Q: The target is 2-dehydropantoate 2-reductase: MENTRSIGILGAGAMGTLFGARLARIGLDVTLVDVNDELLQALNRDGARCHTDEGLLQARVRAARAEQLTAGPALWLVFTKSAHTRAALQGIAHLIGPDTHFLSLQNGIGHADVLREMVPLERIALGVTTWPARVMSPGEVSSMGQGGIRFMPCDGQRSAVFDLLAEDLNRAGMHCSIDPQVQEAIWEKLAFNAAFNGVCAVTRQTVDGLANPQGEALLQRVLDEVLSVAHAHGVAASAERVGAAVRDALDHHRGHQPSMLQDLLAGRATETGAIHGAVLQVADRLGIAVPVTRTLHALVSLSGNAGAVAPR

The starting design is a 67-residue minibinder: DFTEEQKEFLRSLSDDEFMELLREMKEEIEEESGDDPDKEKDFDALMTPLARQYYKENGYNPWLGEN

Predicted structure:
Amino acid sequence: MENTRSIGILGAGAMGTLFGARLARIGLDVTLVDVNDELLQALNRDGARCHTDEGLLQARVRAARAEQLTAGPALWLVFTKSAHTRAALQGIAHLIGPDTHFLSLQNGIGHADVLREMVPLERIALGVTTWPARVMSPGEVSSMGQGGIRFMPCDGQRSAVFDLLAEDLNRAGMHCSIDPQVQEAIWEKLAFNAAFNGVCAVTRQTVDGLANPQGEALLQRVLDEVLSVAHAHGVAASAERVGAAVRDALDHHRGHQPSMLQDLLAGRATETGAIHGAVLQVADRLGIAVPVTRTLHALVSLSGNAGAVAPR
Amino acid sequence: DFTEEQKEFLRSLSDDEFMELLREMKEEIEEESGDDPDKEKDFDALMTPLARQYYKENGYNPWLGEN
């Protein structure tokens, strides 16, 4: 009983596979849900495999399409891309009961609004992860480096379910804390990503390609806009912390392609809706002008795969 | 133990180039090993010290590590 707790993972991409491997390794009964049959077959055949600083983590998981499940765990981690989250949640609606809880560590903001269509806010938590994960092959990921997880239930209250989840994540070695100030971290990461992901995607530049006066000025304009929205929204996101992270990226991470650029180059949908679009929604509600961010959102959306000319 | 030349090479690689190096190493081991059940252990025995050294040389920015 004690070591057989179940957890569901919605979305079996890089992050879902990483979390699945680490949680299954410590004895949780992990079910990954996705629509990609090749991925599901690989996960069921070989388990979830994650190459880390400490070696291969490989653990047995169950991987299925939502319609194949007749019962589901009471706790779900959400790792779908934002454009697919509502459909994925609808797919597991038959598994959701009165005690079902969700944690979203997805990029961007606005995820609680989607999740509250399924469960009340006291059963939803939001957070941020800094763990690296990149797909090597179906069901196999690389997670080189160290990260952390910070989250908080949306109603601002601790609960036994989320306290136990934090304990499990820590037993899995994932450095997790329940953090009442998590909204600062979420918005700081959002500002960083809105700037780097947006500008790199539009210009097809790696991070170090923006280490010049024009790139730095453009990044700073996006940062200023997103931080002003955060502050008006009541979130004390730190310009100093975000600025330090941007400087570090410009100085030390040559050739890095942010995830939004990677998505564009691979012909995948980007998360510009949950990053830039979600900032625009908050800004519009508050009556704040964010013209550079609005322009980036439009340009990234237009740069998507439909009708776009392939880069040379 | 890595030589200064090897450390300089690792410092010259971006995160994406390092990931591609890891993928190339895995493909090469799979081609040489076929159905050998130890091939993933062999890959990890090479990869783990290489990854430790790579991040020792280059640092880690948590905002860039997300996928």

What is the site like?

A: It spans target strands around His51 and Arg134, loops around Thr130 and His256, and helices carrying Phe192 and Ala245. The starting binder has no reliable placement on the target. All structures and binding effects here are predictions from modelled interfaces, not measurements.

Q: How does the mutant K26G+E40F+N61D+L64V fare?

A: It scores below the starting design, which remains the template, the best design so far. Neither has a dependable pose, so contacts cannot explain the drop.

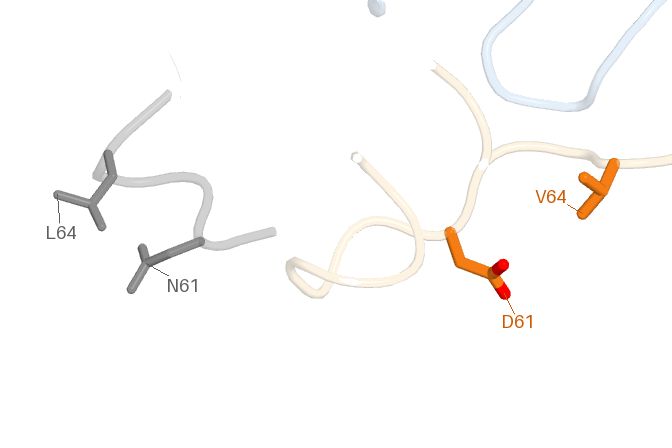
L64V and N61D, with the old binder overlaid on the new pose, old side chains gray and new ones orange; target residues, blue elsewhere, are too distant to appear. In every panel, a dashed line is a polar contact in that particular model; the text goes by what most predictions agree on, which may be fewer bonds.

Q: What about Y55W+L64Y?

A: This is less likely to bind, by the model. Larger side chains in helix 3 and the binder's tail loop still leave the pose uncertain.

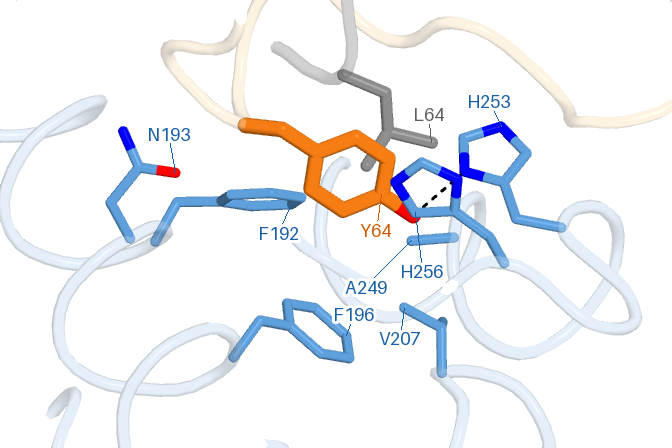
L64Y with target residues including Phe192, Phe196 and His256.

Q: And M19H+G59P?

A: It scores about level with the template and is not kept. His19, in binder helix 2, rests against the target's Arg134 and Met136, while the tail's Pro59 only grazes target histidines.

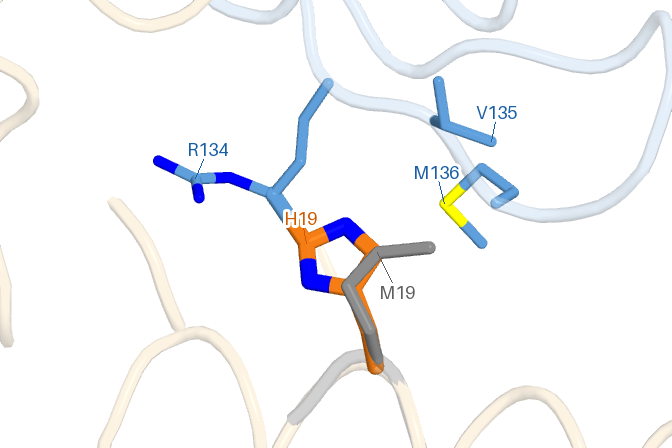
M19H with target Arg134, Val135 and Met136, the old binder overlaid on the new pose.

Q: What does F43R+R52I do?

A: The mutant scores below the template. Both substitutions lie in helix 3, and without a settled pose the cause is unclear.

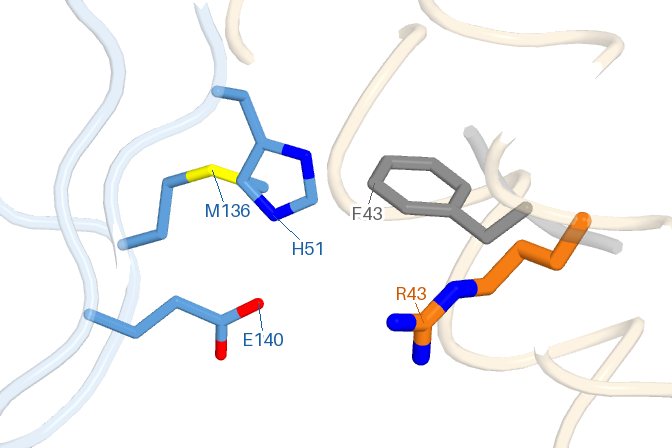
F43R with target His51, Met136 and Glu140.

Q: How about S14L+D44N?

A: By the model, binding is less likely. One substitution precedes helix 2 and the other removes a charge from helix 3, but no trustworthy interface emerges.

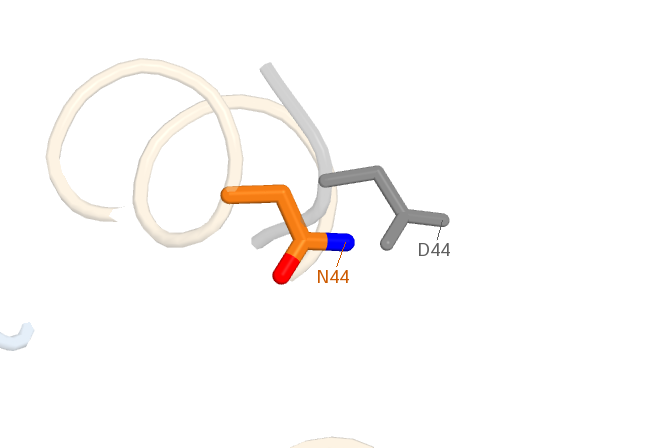
D44N, the old binder overlaid on the new pose, with no target residue near enough to show.

Q: And D15E+M19Y?

A: This scores above the template and replaces it. Helix 2 now has defined contacts. The binder's Glu15, one carbon longer than aspartate, forms a salt bridge with target Arg134 and a hydrogen bond to His256. Binder Tyr19 lies against the target's Arg134, Met136 and Ser142, hydrogen-bonding to the serine. Charge pairing and a ring with a polar tip plausibly anchor the helix together.

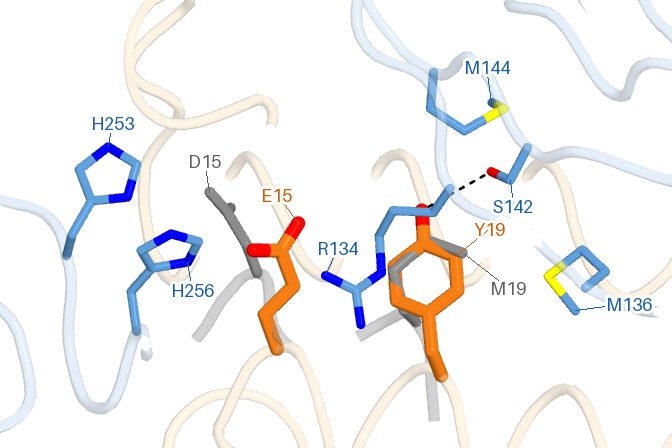
M19Y and D15E with target residues including Arg134, Met136, Ser142 and His256.

Q: What happens with E15Y+D16W+K41Y?

A: It scores far below the template. The pose becomes uncertain again. The binder's Glu15 and Asp16 both paired with target Arg134, and replacing both charges with aromatics probably removes an anchor. Lys41, in binder helix 3, only brushed target Leu56.

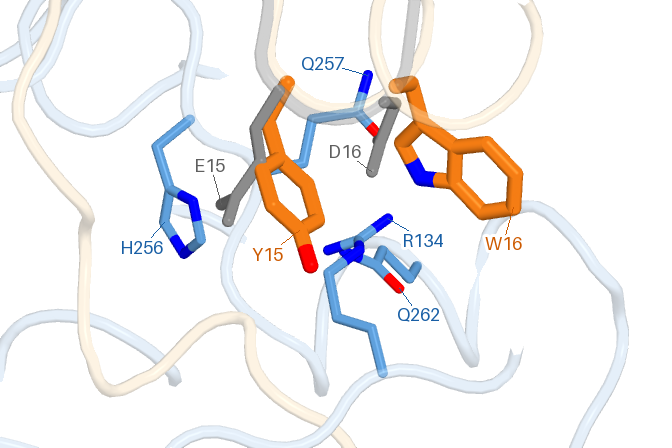
D16W and E15Y with target Arg134, His256, Gln257 and Gln262, the mutant overlaid on the template's pose.

Q: How does A51L+L64F compare?

A: It is more likely to bind, by the model, and becomes the template. In helix 3, Ala51 touched only target Met144, whereas the binder's Leu51 also reaches target His51 and Ser142. In the tail, Phe64 keeps leucine's contacts with target Phe192, Val207, His253 and His256 and adds Phe196 and Pro258, though it loses Ala249 and a backbone hydrogen bond to His256. Fuller nonpolar packing at either position could explain the gain.

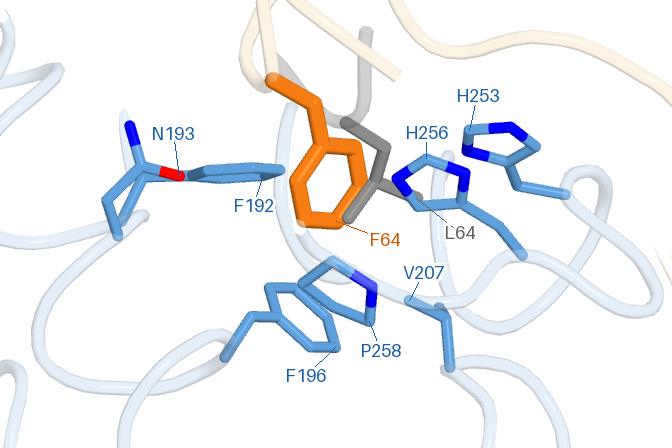
L64F with target residues including Phe192, Phe196, Val207 and Pro258.

Q: What about R52K+G65S+E66Q?

A: The mutant scores above the template and is carried forward. Binder Gly65 made only glancing contacts, but Ser65 hydrogen-bonds to the target's Asn197 and Ser259, and through its backbone to Asn193. Glu66 bonded to target Asn107 and Ser259; Gln66 bonds to Asn107, Lys189 and the Trp131 backbone and leans on target Met15. In helix 3, Lys52 keeps arginine's bond to the target Asp53 backbone and adds packing on Asp53 and Met144. The richer hydrogen bonding probably helps, though no substitution is isolated.

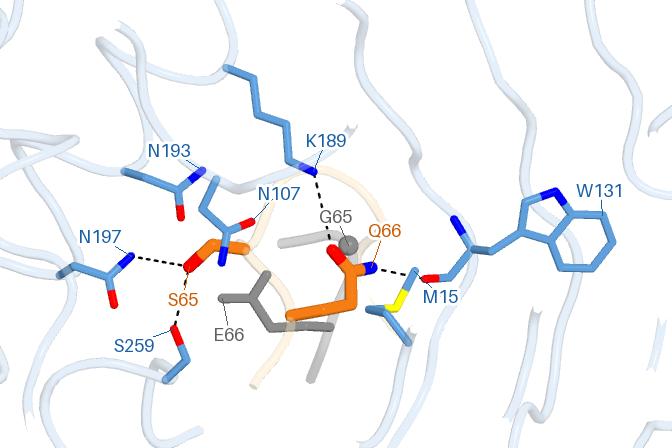
E66Q and G65S with target residues including Asn107, Lys189, Asn193, Asn197 and Ser259.

Q: And N61T+W63R+F64Y?

A: It scores below the template. The pose shifts. Binder Trp63 lay against the target's Glu188, Lys189, Phe192, Val242 and Ala245, while Arg63 merely skims Thr130 and Gln146. Tyr64 meets only target Phe192 and Ala245, and Thr61 trades packing on target His253 for a backbone hydrogen bond. A charge and a hydroxyl seem poorly suited to these largely nonpolar patches.

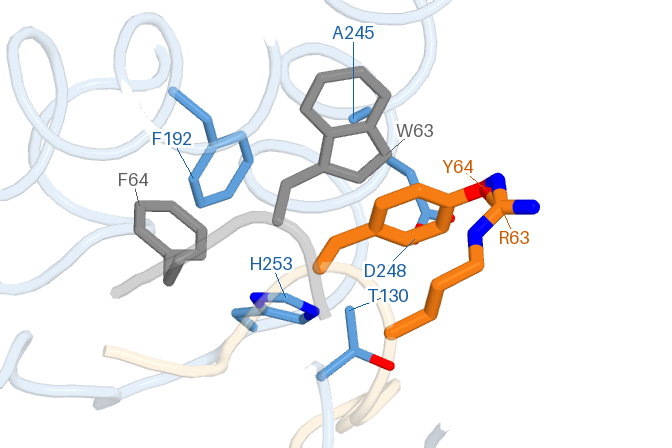
F64Y and W63R with target residues including Thr130, Phe192 and Ala245, the old binder overlaid on the new pose.

Q: What does E8A+E40K+M47L+N67Q do?

A: By the model it is more likely to bind, so it is the new template. The contacts offer little explanation. Binder positions 8 and 40, in helices 1 and 3, have no lasting target contact before or after. Leu47 keeps methionine's contact with target His51 but loses Met136. At the binder's tip, Gln67 makes only light contacts, where Asn67 packed against target Ser259 and bonded to Gln262.

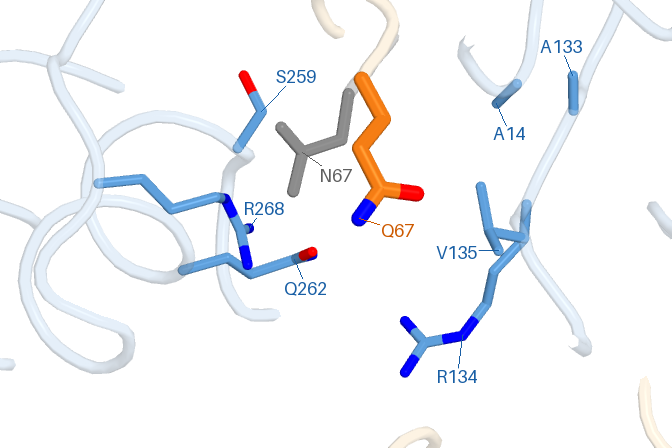
N67Q with target residues including Arg134, Ser259, Gln262 and Arg268.

Q: How about Y19F+L47F+F64W?

A: This scores far below the template. Binder Phe19 packs as tyrosine did but cannot hydrogen-bond to target Ser142, and Phe47 scarcely reaches target His51. Trp64 leaves the pocket lined by the target's Phe192, Phe196 and Val207 for Thr130 and Pro132, while binder Ser65 loses its bonds to target Asn197 and Ser259. Tryptophan may be too bulky here, though the other substitutions could also contribute.

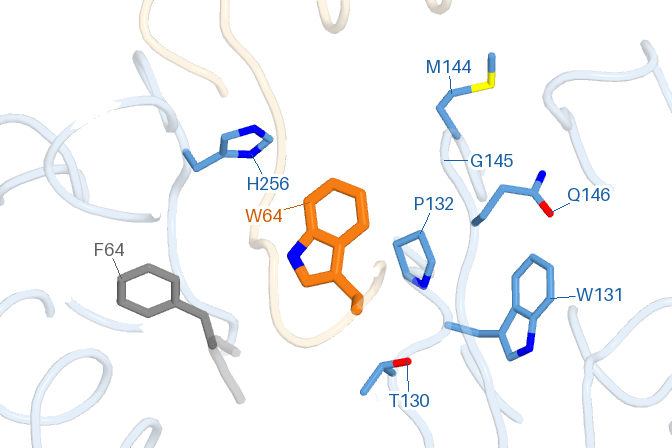
F64W with target residues including Thr130, Pro132 and His256, the old binder overlaid on the new pose.

Q: And D16N+L46Y?

A: It is about as likely to bind, by the model, and the template stays. Binder Asn16 replaces the salt bridge to target Arg134 with hydrogen bonds to Arg134 and Gln257, so a neutral polar group may suffice while Glu15 remains. Position 46, in helix 3, has no stable target contact either way. Binder Ser65 also changes partners, losing target Asn193 and Asn197.

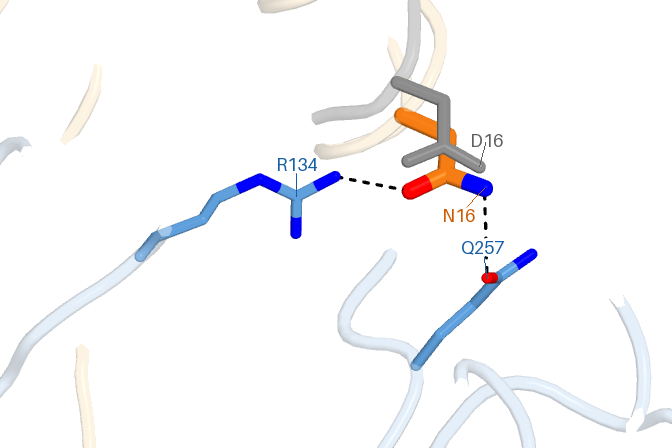
D16N with target Arg134 and Gln257.

Q: What happens with K26M+Y55L?

A: The mutant is much less likely to bind, by the model. Lys26, in binder helix 2, formed a salt bridge with target Glu140, despite the like charge of target Arg49 nearby; methionine only rests against Glu140. Binder Leu55 touches target Met144 as tyrosine did. The lost charge pair may matter, but these contacts hardly explain so large a drop. Ser65 changes partners too, as it did without penalty in the previous mutant.

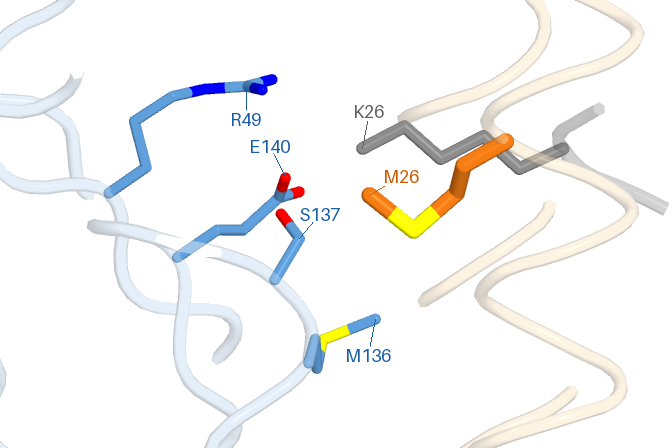
K26M with target Arg49, Met136, Ser137 and Glu140.

Q: And D16L+F64N?

A: It scores below the template. Binder Leu16 cannot offer target Arg134 a salt bridge or side-chain hydrogen bond, and hardly touches it. Small, polar Asn64 holds no consistent contact, giving up phenylalanine's packing against target Phe192, Phe196 and Val207. Both losses plausibly count.

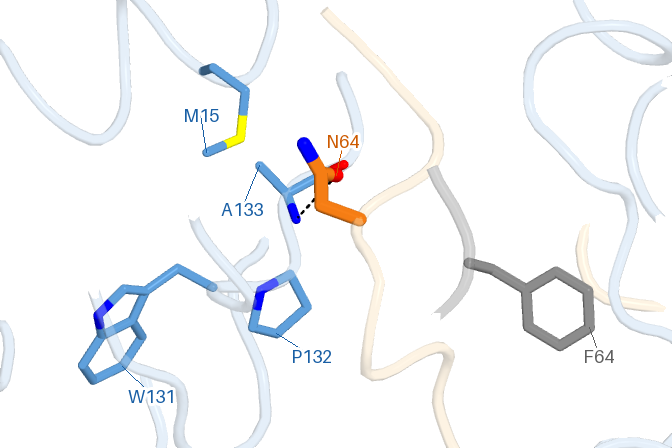
F64N with target Met15, Trp131, Pro132 and Ala133, the old binder overlaid on the new pose.

Q: Which design comes out best?

A: The one carrying E8A+D15E+M19Y+E40K+M47L+A51L+R52K+L64F+G65S+E66Q+N67Q. It scores far above the start and has a confidently predicted interface.

Its sequence is: DFTEEQKAFLRSLSEDEFYELLREMKEEIEEESGDDPDKKKDFDALLTPLLKQYYKENGYNPWFSQQ

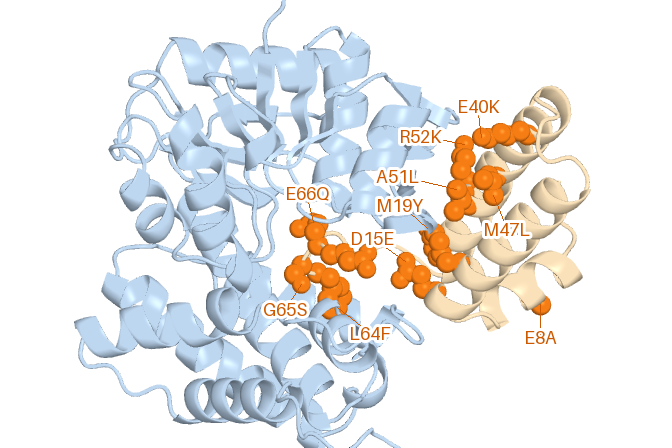
The final complex, with the target pale blue, the binder pale orange and side chains that differ from the start as orange spheres.

Q: What does this target want from a binder?

A: The predictions favor three contact regions, though substitutions came in groups, so individual roles are inferred.

On binder helix 2, they favor glutamate at 15 and aspartate or asparagine at 16, facing target Arg134. Tyrosine at 19 supplies both packing and a hydrogen bond to target Ser142, and lysine at 26 pairs with target Glu140.

On helix 3, leucines at 47 and 51, lysine at 52 and tyrosine at 55 cover the target surface around His51 and Met144.

In the tail, the predictions favor tryptophan at 63 and phenylalanine at 64 against target Phe192 and its neighbors. Serine at 65 and glutamine at 66 then provide hydrogen bonds among the target's Asn107, Lys189, Asn197 and Ser259.

They argue against hydrophobic replacements for the acids at binder positions 15 and 16, removing the hydroxyl at 19 or the charge at 26, arginine at 63, and small, polar or oversized side chains at 64.